# Tuning a nanobody against an HPF/RaiA family protein

Target, an HPF/RaiA family ribosome-associated protein from Bacteroidota: MKIQFNTDKTIIGDERHEDFFTSQIATELDRFQSHISRIEAHLSDENGKKKGIGDMRCLLEARIEGKQPIAVSFQANTMEQAVSGALEKLKASLNTIIGHMQNH

Starting nanobody: EVQLVESGGGLVQPGGSLRLSCAASGFTLDDGVMSWVRQAPGKGLEWVSYIFLDDGDTNYADSVKGRFTISRDNSKNTLYLQMNSLRAEDTASYYCARHDTRGRKVIVWGQGTLVTVSS

Computed backbone of the complex, before any changes:
Amino acid sequence: MKIQFNTDKTIIGDERHEDFFTSQIATELDRFQSHISRIEAHLSDENGKKKGIGDMRCLLEARIEGKQPIAVSFQANTMEQAVSGALEKLKASLNTIIGHMQNH
Amino acid sequence: EVQLVESGGGLVQPGGSLRLSCAASGFTLDDGVMSWVRQAPGKGLEWVSYIFLDDGDTNYADSVKGRFTISRDNSKNTLYLQMNSLRAEDTASYYCARHDTRGRKVIVWGQGTLVTVSS
Repeated sequence: MKIQFNTDKTIIGDERHEDFFTSQIATELDRFQSHISRIEAHLSDENGKKKGIGDMRCLLEARIEGKQPIAVSFQANTMEQAVSGALEKLKASLNTIIGHMQNH
Repeated sequence: EVQLVESGGGLVQPGGSLRLSCAASGFTLDDGVMSWVRQAPGKGLEWVSYIFLDDGDTNYADSVKGRFTISRDNSKNTLYLQMNSLRAEDTASYYCARHDTRGRKVIVWGQGTLVTVSS
């Protein structure tokens, strides 16, 4: 499973958080990794010009072997919350499509 | 050898508190990234909190923010997770993790400690 993580221009100088989010995505999707060829992640600041209020959005797209890609997004106040919320939505969709018995 | 050993899990009532410990050996808690990750019964892994060890910058999953606190004591080479206002949905095995130098992947896992929140 390849993970590409991209950030909006307004999220400057935060490569160590992007590196962590790459590890988070890999960790939380590990049980699906035999079905996923690629994850594309995009993190953006919806309010990039507004002071003090972070409306962060994380878009996750999963390319699934033999199936249509899944894309989800989640908006939150922080980067961490946006990534985690998008992951929860993606995991729910993957459970439905691939089934809850992945661990067999 | 590099090891992480968690302790402090147990059975607790909703609203209760626990403090998890992660004793590190084979490296020092002065650089890099460490995190807490949990796995609820029948569920996948979910990150809970992480810390940048050089400057102490911390981050939390939304589900635990305001209730959980990650910290470390370098003199004891130990990472902590203070868990307050526990809820049934916090029931999980909790793992301490060390990331590689850049923080892009987990390179060391602890064996986990079970937290059960039940009335």

The site centers on the target's helical stretch from R16 to E28, with E80 and Q81 on another helix. Initially, the binder's CDR2 meets target R16, H17 and E80, its CDR3 meets D19, F20 and S23, and framework residues cover Q24, T27 and E28.

All structures and binding changes here are computed, not measured. Numbering runs sequentially along each chain. Mutations are always in the binder, and each variant is built on and compared with the reference, the best design so far.

## Variant 1

Problem: Is G103→N predicted to weaken or strengthen binding?

Solution: Weaken. In CDR3, G103 grazes target D19, F20 and S23. With asparagine, the model finds no reliable pose, so the cause is unclear.

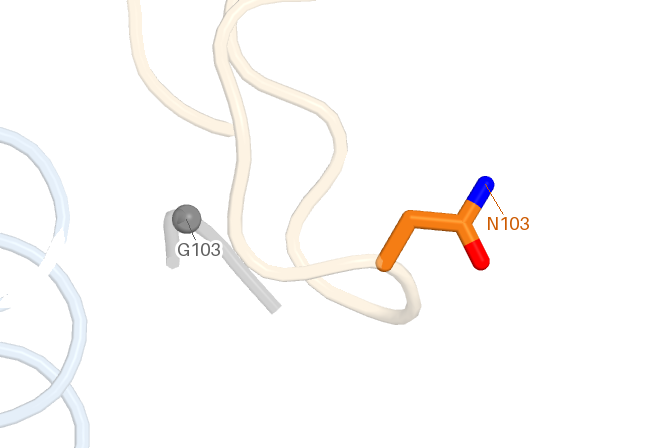
G103→N overlaid on the reference pose, with no target residue near enough to draw; close-ups show old side chains gray, new ones orange and target residues blue. These views use one predicted model apiece and draw its polar contacts as dashes; only those that persist from model to model count as bonds in the text.

## Variant 2

Problem: Is V33→T with K105→R and I107→D a predicted upgrade?

Solution: Yes, and it becomes the reference. Before and after, CDR1 position 33 brushes target F20, CDR3 position 105 brushes S23, and 107 has no lasting contact. Binder D57 loses its salt bridge to R16, and N59 its hydrogen bond to H17. These contacts don't explain the gain, and no single mutation can be credited.

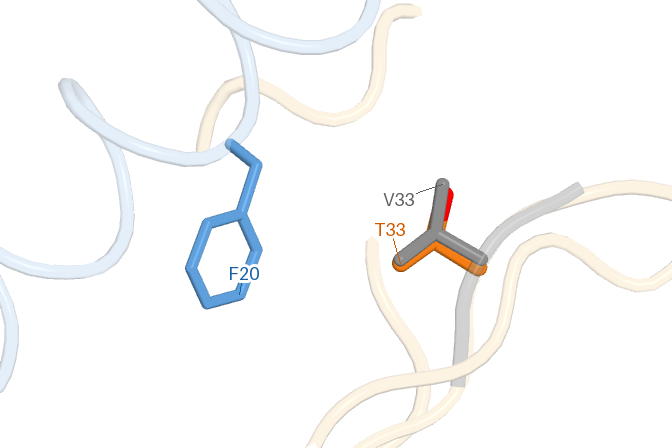
V33→T beside target F20.

## Variant 3

Problem: Is predicted binding lower or higher after Y50→I, F52→Y and R104→Y?

Solution: Far lower, with no dependable pose. In the reference's CDR2, Y50 rests on target H17 and F20 and hydrogen-bonds to E80, while F52 lies against R16 and H17. In CDR3, R104 forms a salt bridge with D19. The mutations remove a ring, a hydrogen-bonding group and a charge together, so blame cannot be assigned.

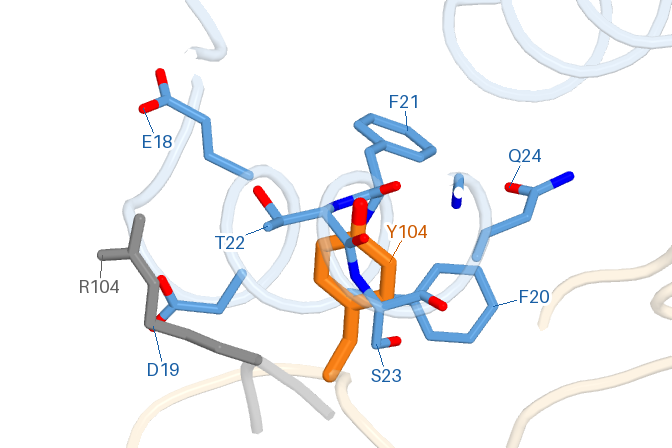
R104→Y overlaid on the reference pose, near target D19, F20 and S23.

## Variant 4

Problem: Is the D57→G variant a tighter or looser predicted binder?

Solution: Looser. CDR2's D57 only skims target R16 and H17, and glycine makes no stable contact. Losing a negative charge near R16, or making the loop more flexible, may be the cost.

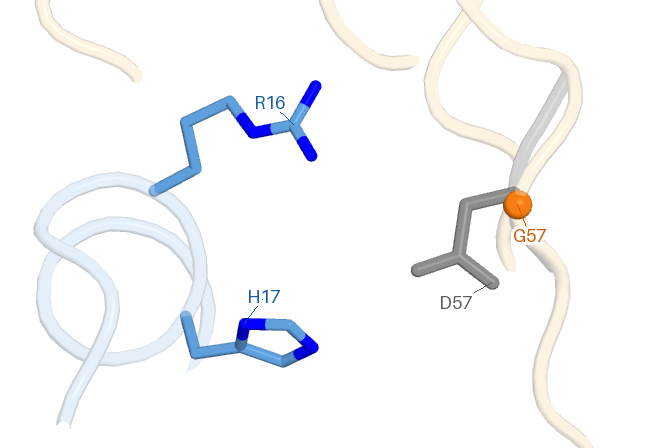
D57→G beside target R16 and H17.

## Variant 5

Problem: How does predicted binding shift, if at all, with T58→A?

Solution: It hardly shifts, so T58 stays. Neither residue at this CDR2 position holds a target contact. Hydrogen bonds from binder L45's backbone to target K91 and from N59 to E80 disappear, apparently at little cost.

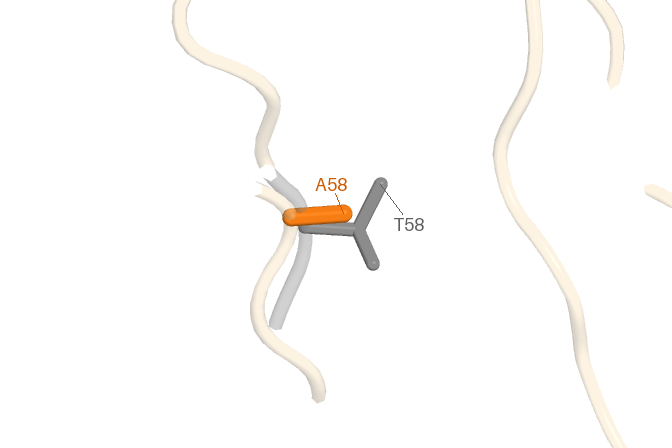
T58→A, with no target residue near enough to draw.

## Variant 6

Problem: Does F52→Y weaken or strengthen modelled binding?

Solution: It weakens it greatly. F52's packing against target R16 and H17 gives way to no credible pose. Tyrosine adds only a hydroxyl, suggesting a snug spot with no room or partner for it. This mutation alone could account for variant 3.

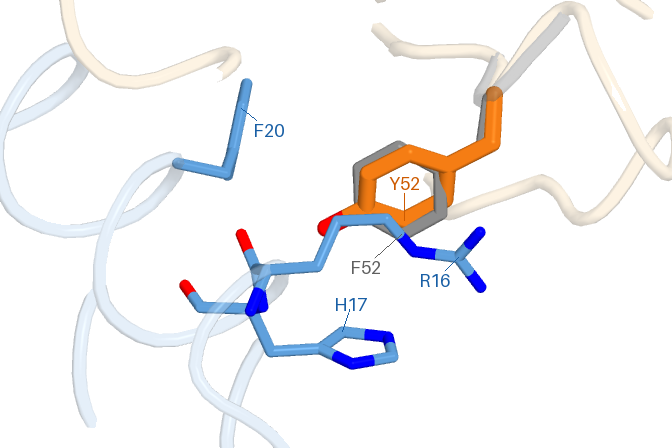
F52→Y overlaid on the reference pose, near target R16, H17 and F20.

## Variant 7

Problem: Is T101→H a predicted upgrade?

Solution: No, more of a sidegrade, and it is not kept. Neither side chain at this CDR3 position steadily reaches the target. A like-charge pairing of binder E46 and target E88 vanishes without evident benefit.

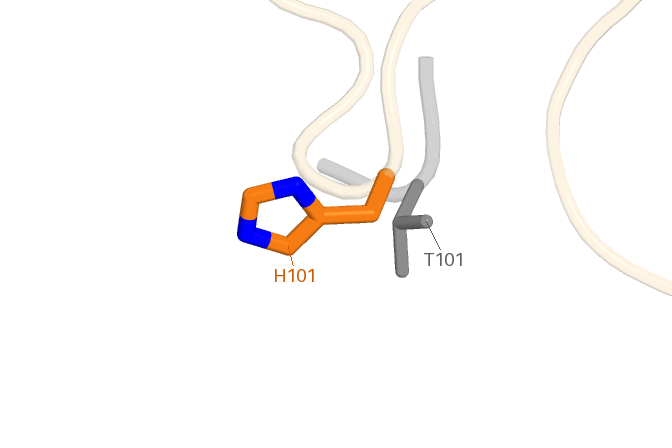
T101→H, with no target residue near enough to draw.

## Variant 8

Problem: Is computed binding lower or higher after T33→I, Y50→F and R104→L?

Solution: Much lower, and the pose becomes uncertain. Isoleucine adds bulk where T33 grazes target F20, phenylalanine lacks Y50's hydroxyl for bonding to E80, and leucine cannot pair with D19. Lost polar bonds are a plausible cause, but the effects are not separated.

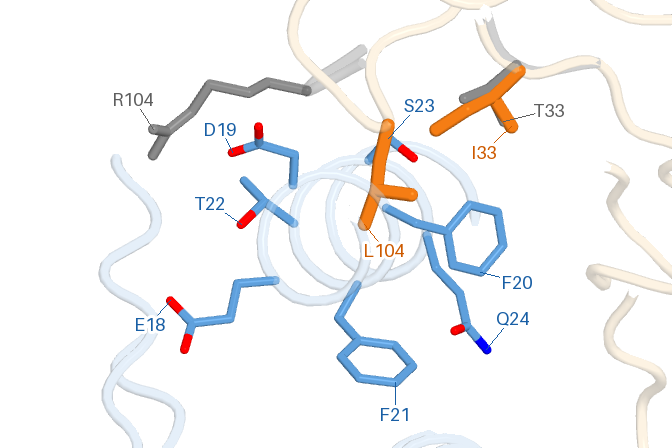
R104→L and T33→I overlaid on the reference pose, near target D19, F20 and S23.

## Variant 9

Problem: Is the variant with Y50→D, F52→L and R104→W expected to bind more tightly or loosely?

Solution: Far more loosely, with no trustworthy pose. Both CDR2 rings that meet target H17 are gone, as is the charge facing D19. Aspartate at 50 might also repel target E80.

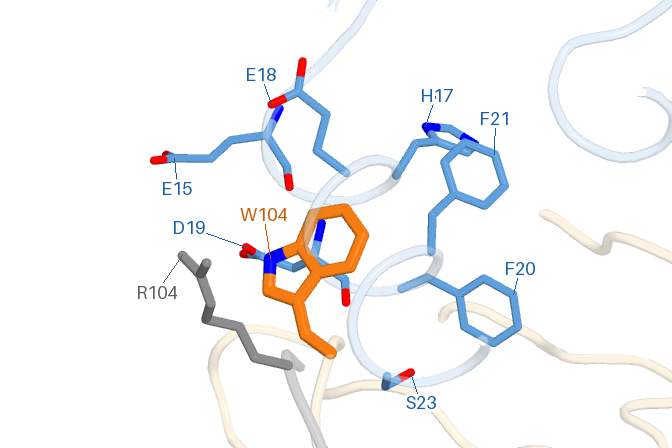
R104→W overlaid on the reference pose, near target D19, F20 and S23.

## Variant 10

Problem: How does predicted binding respond to D54→Y?

Solution: It shifts sharply downward. CDR2's D54 forms a salt bridge with target R16, whereas the tyrosine variant finds no settled pose. A bulky neutral ring seems a poor substitute for that charge, even with binder D55 still present.

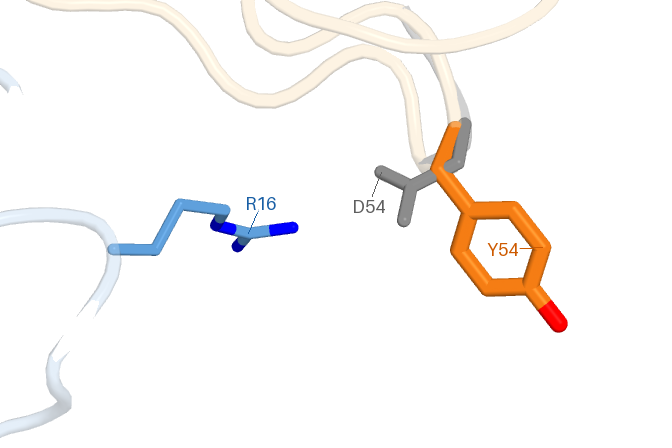
D54→Y overlaid on the reference pose, beside target R16.

## Variant 11

Problem: On the current reference, is G103→N predicted to weaken or strengthen binding?

Solution: Strengthen, and this variant becomes the reference. N103 gives up glycine's light contacts with target D19, F20 and S23. Elsewhere, binder W47 gains packing against E80, while R105 rests on A26 and hydrogen-bonds to M1's backbone. The benefit looks indirect and may depend on variant 2's mutations, which variant 1 lacked.

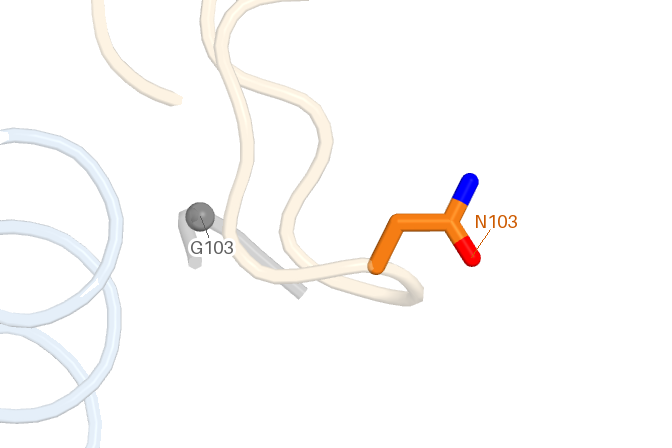
G103→N with the earlier binder overlaid on the new pose, and no target residue near enough to draw.

## Variant 12

Problem: Is F52→I a predicted upgrade?

Solution: No, a large downgrade, without a reliable pose. Isoleucine is hydrophobic but branched, and probably cannot replace the flat face that F52 presents to target R16 and H17.

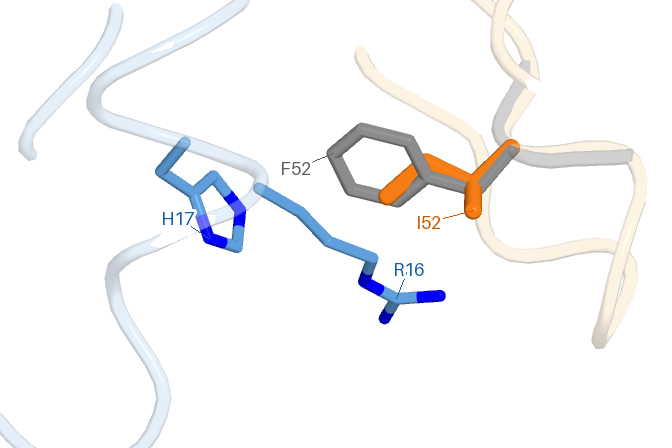
F52→I overlaid on the reference pose, beside target R16 and H17.

## Variant 13

Problem: Is modelled binding lower or higher after Y50→Q, F52→S and D55→F?

Solution: Far lower, with no convincing pose. The mutations remove Y50's ring from target F20 and E80, F52's ring from R16 and H17, and D55's salt bridge to R16. Any of these CDR2 losses could contribute.

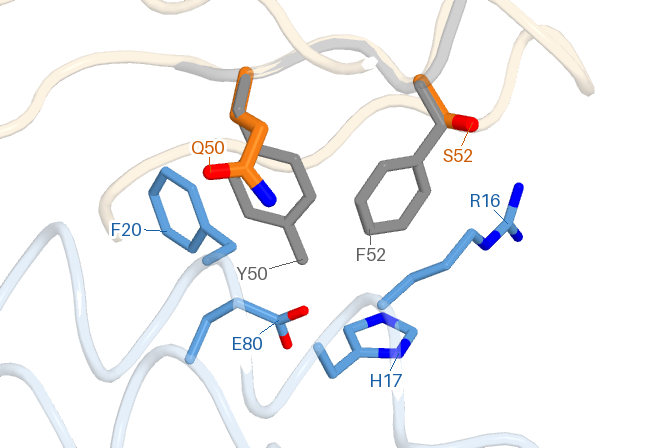
Y50→Q and F52→S overlaid on the reference pose, near target R16, H17, F20 and E80.

## Variant 14

Problem: Relative to the current reference, is the T101→H variant a tighter or looser predicted binder?

Solution: Tighter, so it becomes the reference. Threonine and histidine both just brush target D19, leaving the gain unexplained by contacts. The only sequence difference from variant 7 is N103, which may alter how CDR3 sits.

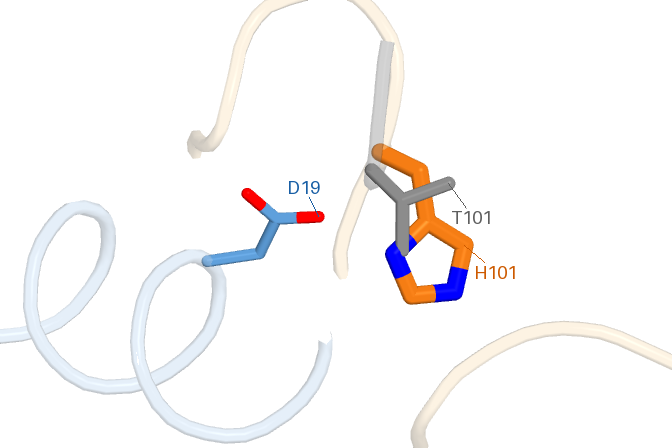
T101→H beside target D19.

## Variant 15

Problem: How does predicted binding shift, if at all, with D57→G in this background?

Solution: It shifts downward. D57's faint contact with target R16 is lost. As in variant 4, aspartate seems to offer charge or loop stability beyond what it touches.

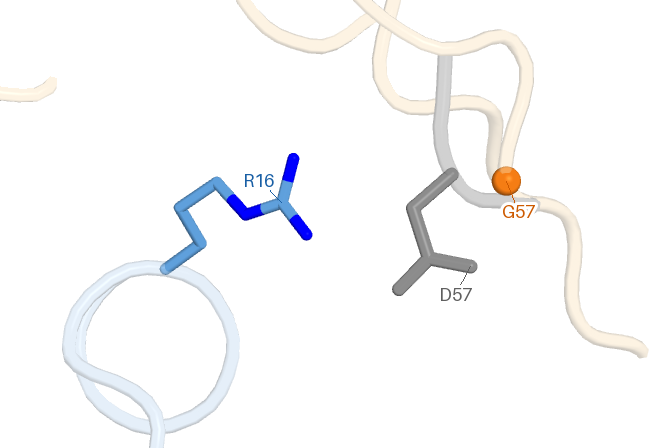
D57→G beside target R16.

## Variant 16

Problem: Do Y50→M, F52→Y and V106→L weaken or strengthen computed binding?

Solution: They weaken it greatly, leaving no dependable pose. Methionine cannot reproduce Y50's hydrogen bond to target E80, and leucine enlarges a CDR3 residue that skims S23 and T27. F52→Y, facing R16 and H17, is damaging alone in variant 6 and may suffice here.

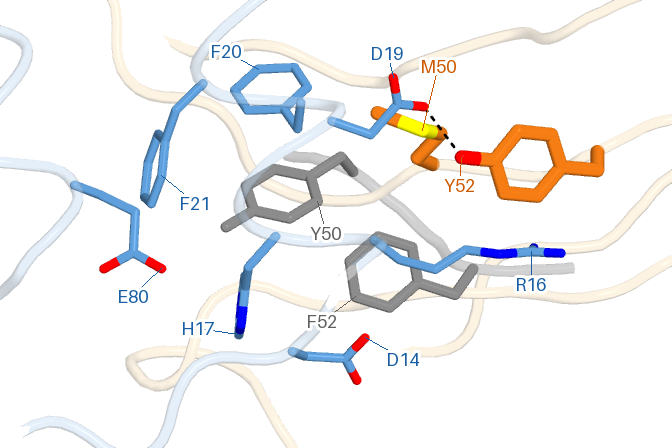
Y50→M and F52→Y near target R16, H17, F20 and E80.

## Variant 17

Problem: Is F52→R a predicted upgrade?

Solution: No, a steep downgrade, with no credible pose. Arginine replaces the ring lying against target R16 and H17 with a positive charge, which R16 probably repels.

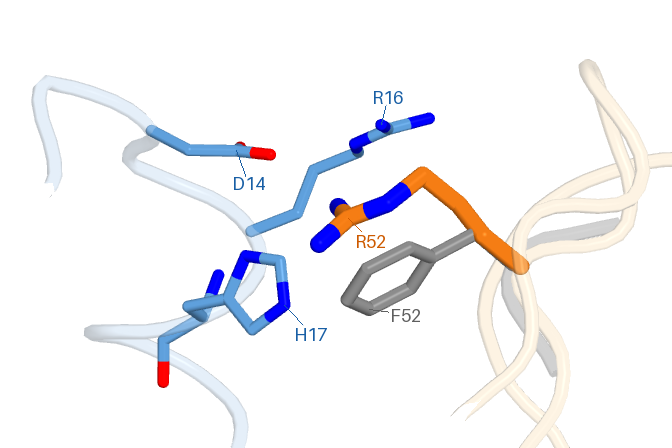
F52→R overlaid on the reference pose, near target D14, R16 and H17.

## The resulting design

The best design is variant 14, carrying V33→T, T101→H, G103→N, K105→R and I107→D. Its predicted binding is far better than the starting nanobody's, with moderate confidence in the modelled interface.

Final sequence: EVQLVESGGGLVQPGGSLRLSCAASGFTLDDGTMSWVRQAPGKGLEWVSYIFLDDGDTNYADSVKGRFTISRDNSKNTLYLQMNSLRAEDTASYYCARHDHRNRRVDVWGQGTLVTVSS

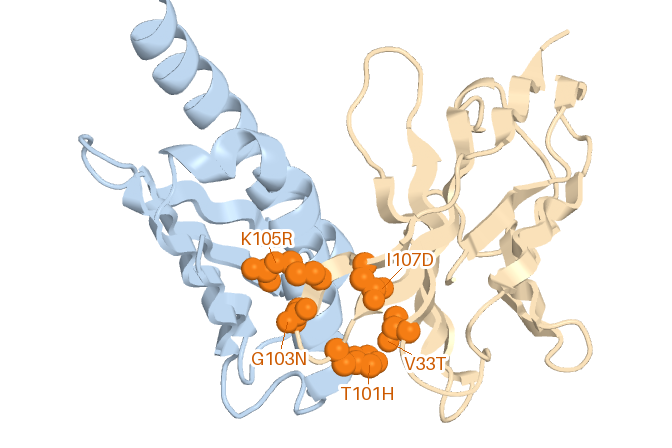
The final complex, target pale blue and binder pale orange, with side chains that differ from the start as orange spheres.

## What this target wants

The predictions favor phenylalanine at binder 52 against target R16 and H17, and aspartate at 54 to pair with R16. They also favor keeping D57 over glycine. Binder Y50 covers H17 and F20 and bonds to E80, D55 pairs with R16, and R104 lies against D19 and T22. All three look worth keeping, though none is mutated alone.

Further along the helix, binder H99 and the backbones of R104 and R105 hydrogen-bond to target S23. Framework rings W47 and W109 supply hydrophobic cover, W47 over F20, Q24 and T27, and W109 over T27.

The predicted gains come from polar or charged residues at the margins of this interface, mostly in CDR3, and some appear only in certain backgrounds. The predictions argue against tyrosine, isoleucine or arginine at 52, tyrosine at 54, and replacing several central contacts at once.